# Minibinder design against a BlaI/MecI/CopY family regulator

The target is a BlaI/MecI/CopY family transcriptional regulator from Alicyclobacillaceae bacterium MYW30-H2.

Target sequence: MARRKDARSFHLNAEGIERVLGPLETEIMHIFWKNGELPIRDVQDLLLEKREISFNTVMTIIHRLAEKGLLQKKDRNKSSPYIPTKTKESFLAEISHDVTSVLIKDFGKFAVSQFVDILYEVDPSLLRELEKRIEKYK

Starting binder: SKSSFLRIIKTIRAFAEDEIEDAIEEAKDEEKRKLFKKLKKLLEDRFDEAEDAAEKDPDSKTGKMNFLTALFLVQFVFAVIEKFKNN

Co-folded model of the target and the binder:
Amino acid sequence: MARRKDARSFHLNAEGIERVLGPLETEIMHIFWKNGELPIRDVQDLLLEKREISFNTVMTIIHRLAEKGLLQKKDRNKSSPYIPTKTKESFLAEISHDVTSVLIKDFGKFAVSQFVDILYEVDPSLLRELEKRIEKYK
Amino acid sequence: SKSSFLRIIKTIRAFAEDEIEDAIEEAKDEEKRKLFKKLKKLLEDRFDEAEDAAEKDPDSKTGKMNFLTALFLVQFVFAVIEKFKNN
């Protein structure tokens, strides 16, 4: 088995880099996940409650999120609202899986041990929940 | 490299904490709410350690180990939240 020389930095592949969201992209995705479908103007109105931002800037970011596959136009019309393509939970699961697959070979044994220790120290009933999930794989 | 690794940590953290906050607000009883607050604290502690290490050294083994632990906690917490949505 060949290992990567880069110690599994987060310069993985283009797909991994494309899934990284900046602060403003993250804020816009939260807006869509909480509100559902929205036209660009409404997203701008919500952002203006917290910061100064132009319509063109919001439009550019929404278009980038659509290119990343996180948003899509509902209709073909120019003023069509955008809608998230996947849930927040699904998006987070995909990123977490990708990162886990990079780190698990070198750090998995340590992280599993630490994870179990943390659950036990904080609330032993969480260990019972973990045991129930492990039973699925017997 | 520093910017990318730390940004990934912060992105996952923001979404994970938001999801747990939603679970706290939607909790049907005080026992569930207390559990979700406890889980939120667990996540905050691991993410704080991962971010601190990554800010000092983006190639830190400690940062990567804490981040992987945080990812295990995120996945476990979301499974717990899913279980309680229907109860």

All structures and binding effects described here are predicted, not measured.

## 1. L42A, M65I, N66S

With L42A, M65I and N66S, predicted affinity increases over the starting binder. A42 largely withdraws from target I118 and V122, I65 keeps methionine's contacts with target F107 and F110, and position 66 still only grazes target Q114. Binder T69 gains a hydrogen bond to the backbone of target A111, but no single change can be credited. This variant becomes the running best.

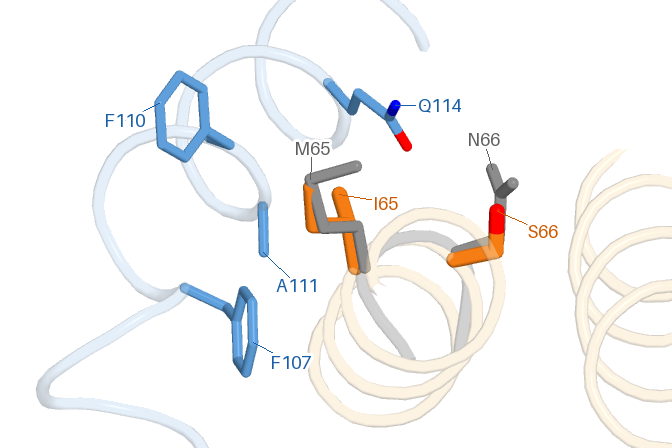
M65I and N66S near target F107, F110 and Q114, with old side chains gray, new ones orange and target residues blue. Only one of the repeated predictions is pictured each time, with dashes for its possible hydrogen bonds; a bond that most other predictions lack is treated as absent in the text.

## 2. R7Q

R7Q leaves predicted binding essentially unchanged. Glutamine rests against target V20, as arginine does, and adds a hydrogen bond to the backbone of target L21. Losses elsewhere, including binder T69's bond to target A111, may offset this. The running best keeps R7.

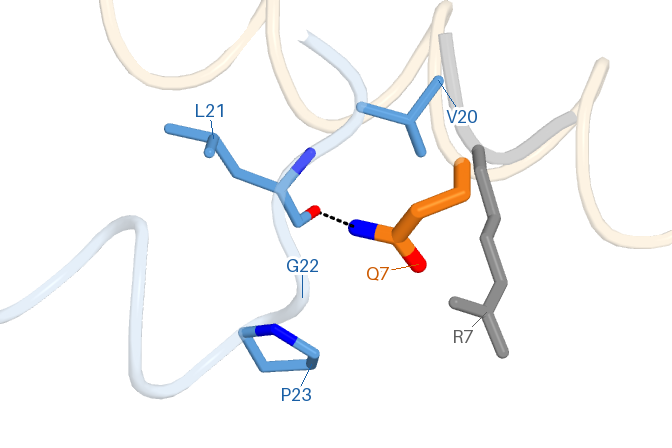
R7Q beside target V20 and L21.

## 3. R46Q, F76E, F78P

Together, R46Q, F76E and F78P come out about level in the prediction and are not kept. Q46 stays against target I118, while P78 lets go of target L92. E76 still meets target F115 and L119 but trades L126, E129 and L130 for a salt bridge with R133. Gains and losses may be cancelling.

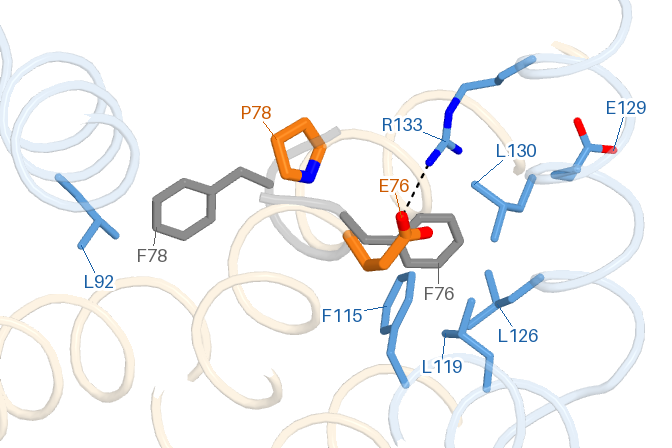
F76E and F78P with target L92, F115, L119 and R133.

## 4. T69A

Predicted affinity holds steady with T69A. Alanine loses threonine's hydrogen bonds to target A111 and Q114 and its contact with F115, yet still lies against A111 and Q114. Binder R46 picks up a hydrogen bond to target Q114, possibly compensating. T69 stays.

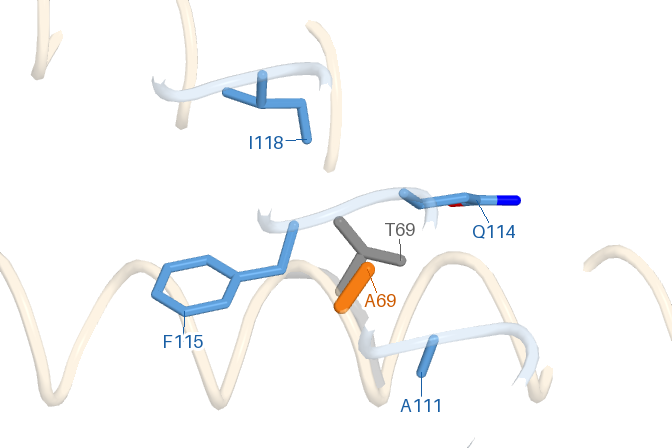
T69A near target A111, Q114 and F115.

## 5. F78L

F78L comes out ahead in the prediction and joins the running best. Leucine retains phenylalanine's contact with target L92 and also reaches A93, suggesting that a smaller hydrophobic side chain fits this helix surface better. Elsewhere, binder F72 meets target I104 and binder Q75 hydrogen-bonds to target T100, although binder F15 loses target K88 and L92.

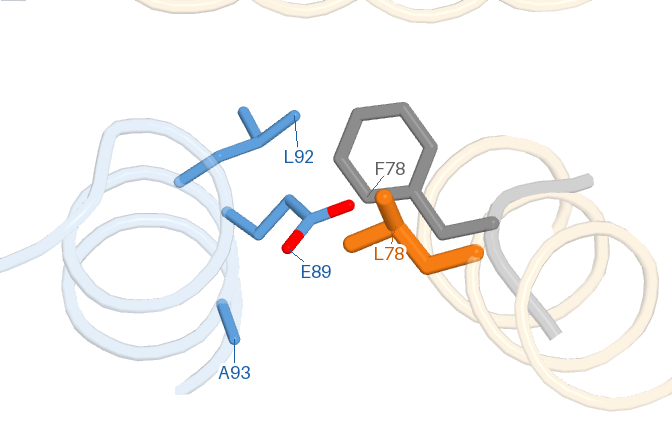
F78L beside target E89, L92 and A93.

## 6. I12E

I12E lowers predicted affinity and is dropped. Isoleucine sits against target I95, whereas glutamate only brushes L92, I95 and S96. Binder T11 also loses its hydrogen bond to target L21. A carboxylate probably suits this largely nonpolar patch poorly, since shedding water is costly without a charged partner.

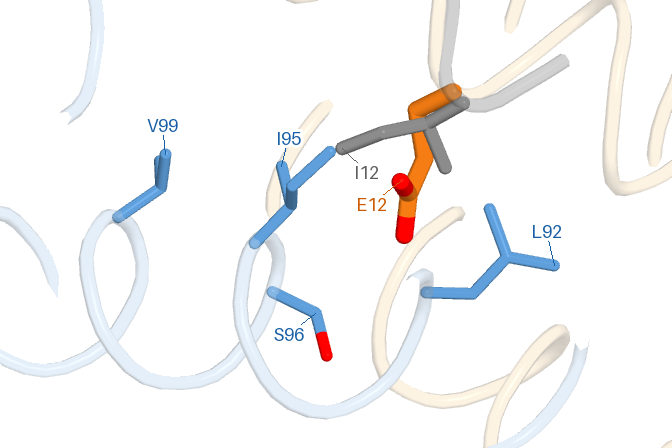
I12E among target L92, I95 and S96.

## 7. L71S

Predicted binding is reduced by L71S. Leucine covers target S96 and V99, while serine loses V99 and makes only glancing contact with S96 and T100. Binder Q75's hydrogen bond to target T100 also disappears. The short, polar side chain likely leaves this space underfilled, and L71 is retained.

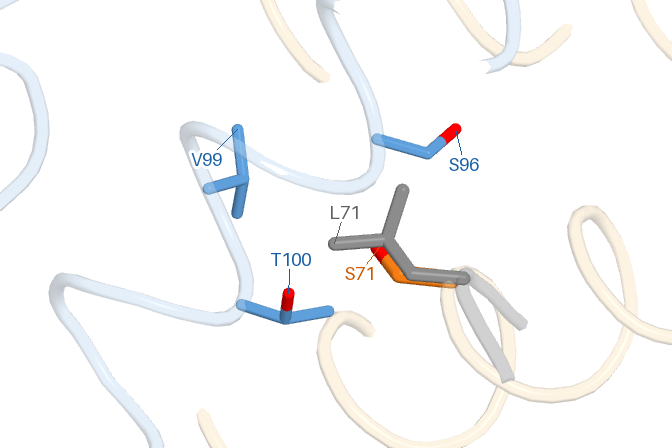
L71S facing target S96, V99 and T100.

## 8. V74P

V74P comes out far behind in the prediction and is discarded. Valine contacts target L92, but the proline variant cannot be placed reliably on the target, so its contacts are unknown. Proline lacks the backbone hydrogen-bond donor that a helix needs and may distort the binder's third helix, which supplies much of the interface.

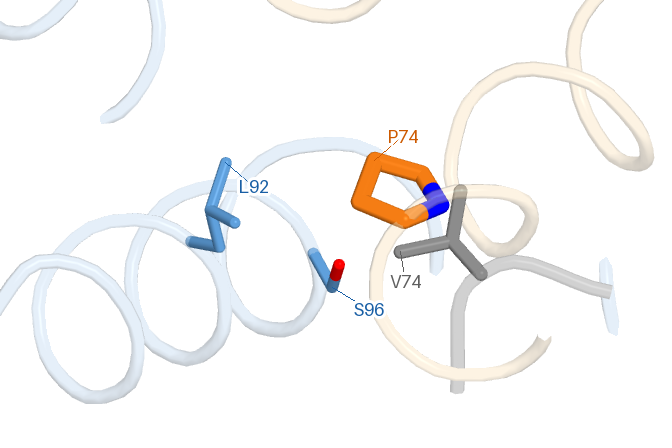
V74P with target L92 and S96.

## 9. L39K

With L39K, predicted affinity decreases. Leucine's contact with target V122 gives way to a salt bridge with D123 and a contact with L126. Meanwhile, binder L35 loses target L126 and binder K38 loses target V122. The new charge pair apparently does not repay the disturbed nonpolar packing, and L39 stays.

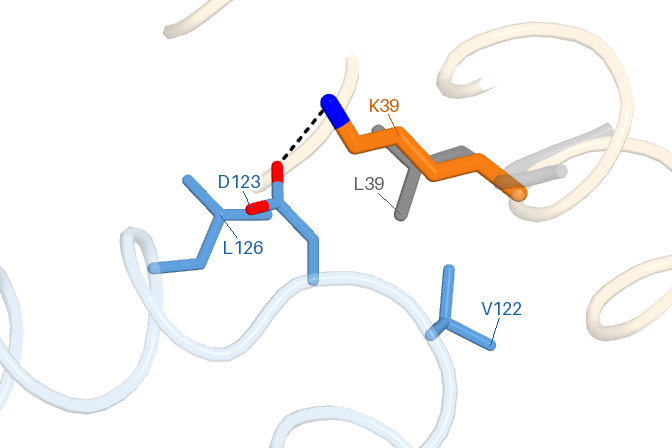
L39K near target V122, D123 and L126.

## 10. K85H

K85H makes little difference to predicted binding and is not adopted. Lysine only skims target E89 and histidine finds no lasting partner, consistent with a position at the fringe of the interface.

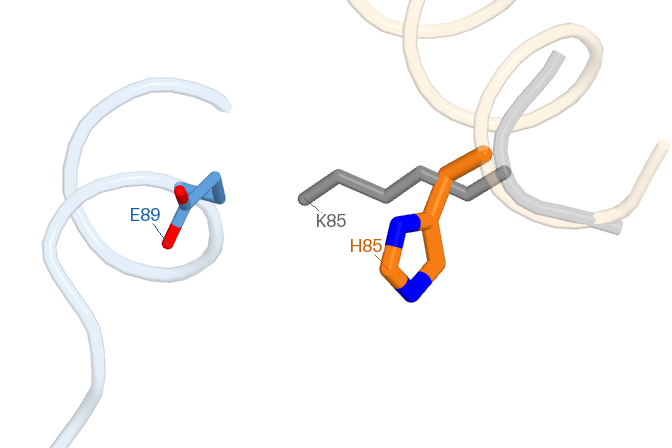
K85H with target E89.

## 11. R7Q, F15V, Q75L

Combining R7Q, F15V and Q75L improves predicted binding, and all three enter the running best. Q7 keeps target V20. V15 holds on to target W33 and F91, gives up L21, T26 and H30, and gains K88 and L92. L75 remains against target S96 without glutamine's hydrogen bond to target T100. R7Q alone is neutral in variant 2, which points toward the other two changes, but their effects cannot be separated.

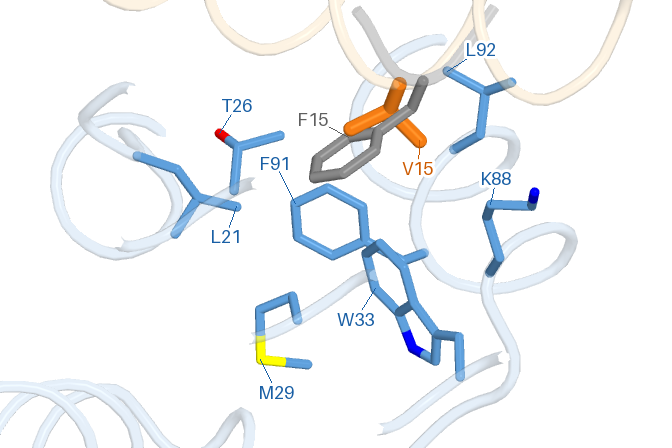
F15V among target L21, W33, K88, F91 and L92.

## 12. K61F

Predicted affinity is about the same with K61F. Both lysine and phenylalanine lean on target F107, so an aromatic ring seems to add little to what lysine's long carbon chain provides. K61 remains.

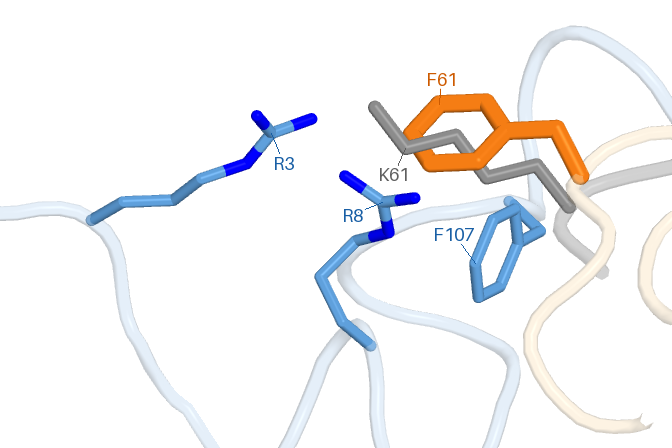
K61F with target R3, R8 and F107.

## 13. I12T, D18Q, A42R

The variant carrying I12T, D18Q and A42R has much lower predicted affinity and is set aside. T12 touches target L92 instead of I95, and Q18 loses both the contact with target H30 and the salt bridge with K88. R42 gains target I118, V122 and a salt bridge with E121, without rescuing the variant. Losing target I95 echoes variant 6, though any of these changes could contribute.

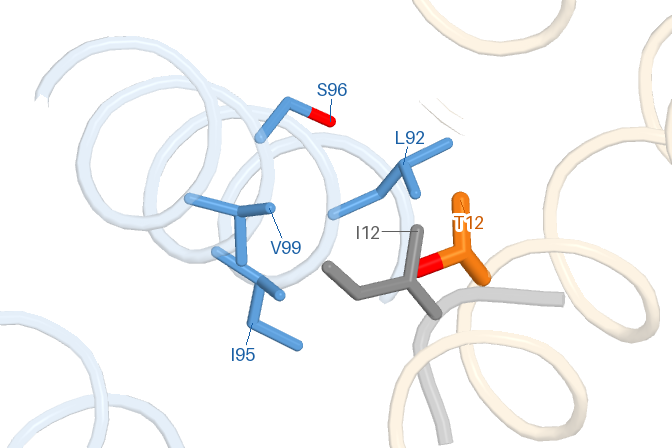
I12T near target L92, I95 and S96.

## 14. Q7K, K64H, L68F

Q7K, K64H and L68F together sharply reduce predicted binding, and none is kept. K7 preserves the contact with target V20. H64 retains target F107 but loses L103, while F68 retains target T100, L103 and F107 but loses A111. Rigid rings may fit here less well than lysine and leucine, although these modest contact losses do not fully explain so large a drop.

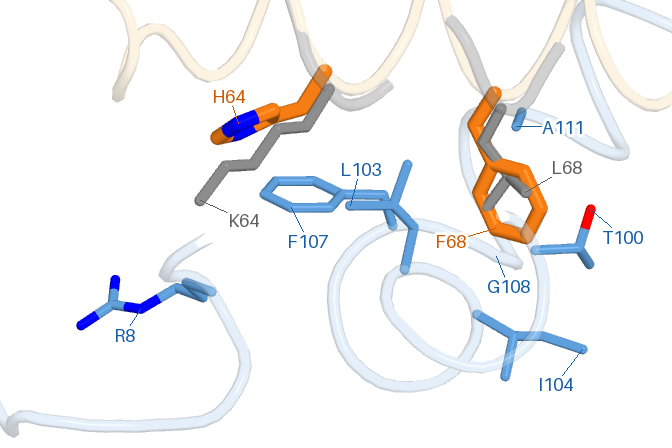
L68F and K64H among target T100, L103, F107 and A111.

## 15. Q7L

Q7L comes out roughly even in the prediction, and Q7 stays. Leucine meets target V20 just as glutamine, arginine and lysine do, so that contact appears to demand no particular chemistry.

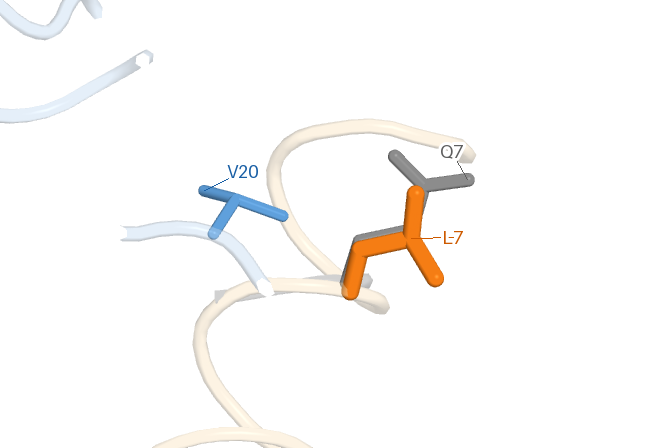
Q7L beside target V20.

## 16. V15F, V74I, L75K

Predicted affinity is lower with V15F, V74I and L75K, so the running best stands. F15 regains target L21, T26 and H30 at the expense of K88 and L92. I74 keeps target L92, but K75 leaves target S96, and binder L78 loses target A93. As in variant 11, positions 15 and 75 change together, leaving their separate roles unresolved.

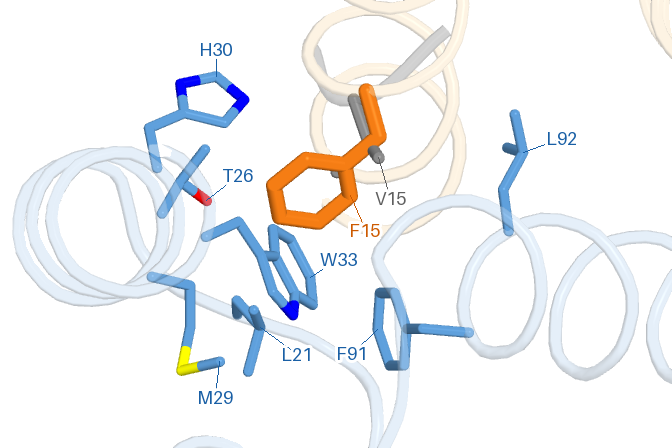
V15F among target L21, T26, H30, W33 and F91.

## 17. K61S

With K61S, predicted binding is effectively unchanged. Serine gives up most of lysine's contact with target F107, which suggests, alongside K61F, that this position contributes little. The change is not carried forward.

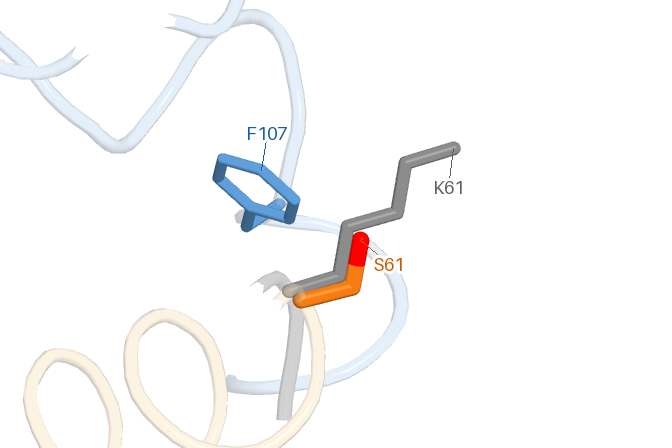
K61S near target F107.

## The overall best design

Variant 11 is the overall best, with a confidently modelled interface and much higher predicted affinity than the starting binder. It carries R7Q, F15V, L42A, M65I, N66S, Q75L and F78L.

Final binder: SKSSFLQIIKTIRAVAEDEIEDAIEEAKDEEKRKLFKKLKKALEDRFDEAEDAAEKDPDSKTGKISFLTALFLVLFVLAVIEKFKNN

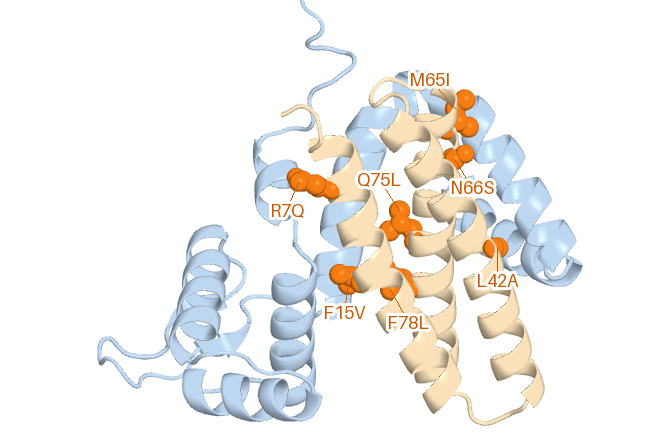
The final complex, with the target pale blue, the binder pale orange and side chains that differ from the start as orange spheres.

## What this target wants from a binder

The predictions favor a largely nonpolar face built from the binder's first and third helices, with support from the second. Single changes give the clearest evidence: isoleucine at 12 against target I95, and leucines at 39 against target V122, at 71 against target S96 and V99, and at 78 against target L92 and A93.

Grouped changes give weaker support to binder V15, A42, K64, I65, L68 and L75, and to an acidic residue at 18 paired with target K88. Binder F72 and L73 cover the surface around target F115 but are untested. Binder positions 7, 61, 69 and 85 tolerate the single changes tried.

The predictions disfavor charged or small polar replacements at the hydrophobic positions 12, 39 and 71, proline at 74, and possibly rings at 64 and 68. They give no reason to trade nonpolar packing for a new salt bridge, since no variant making that trade comes out ahead.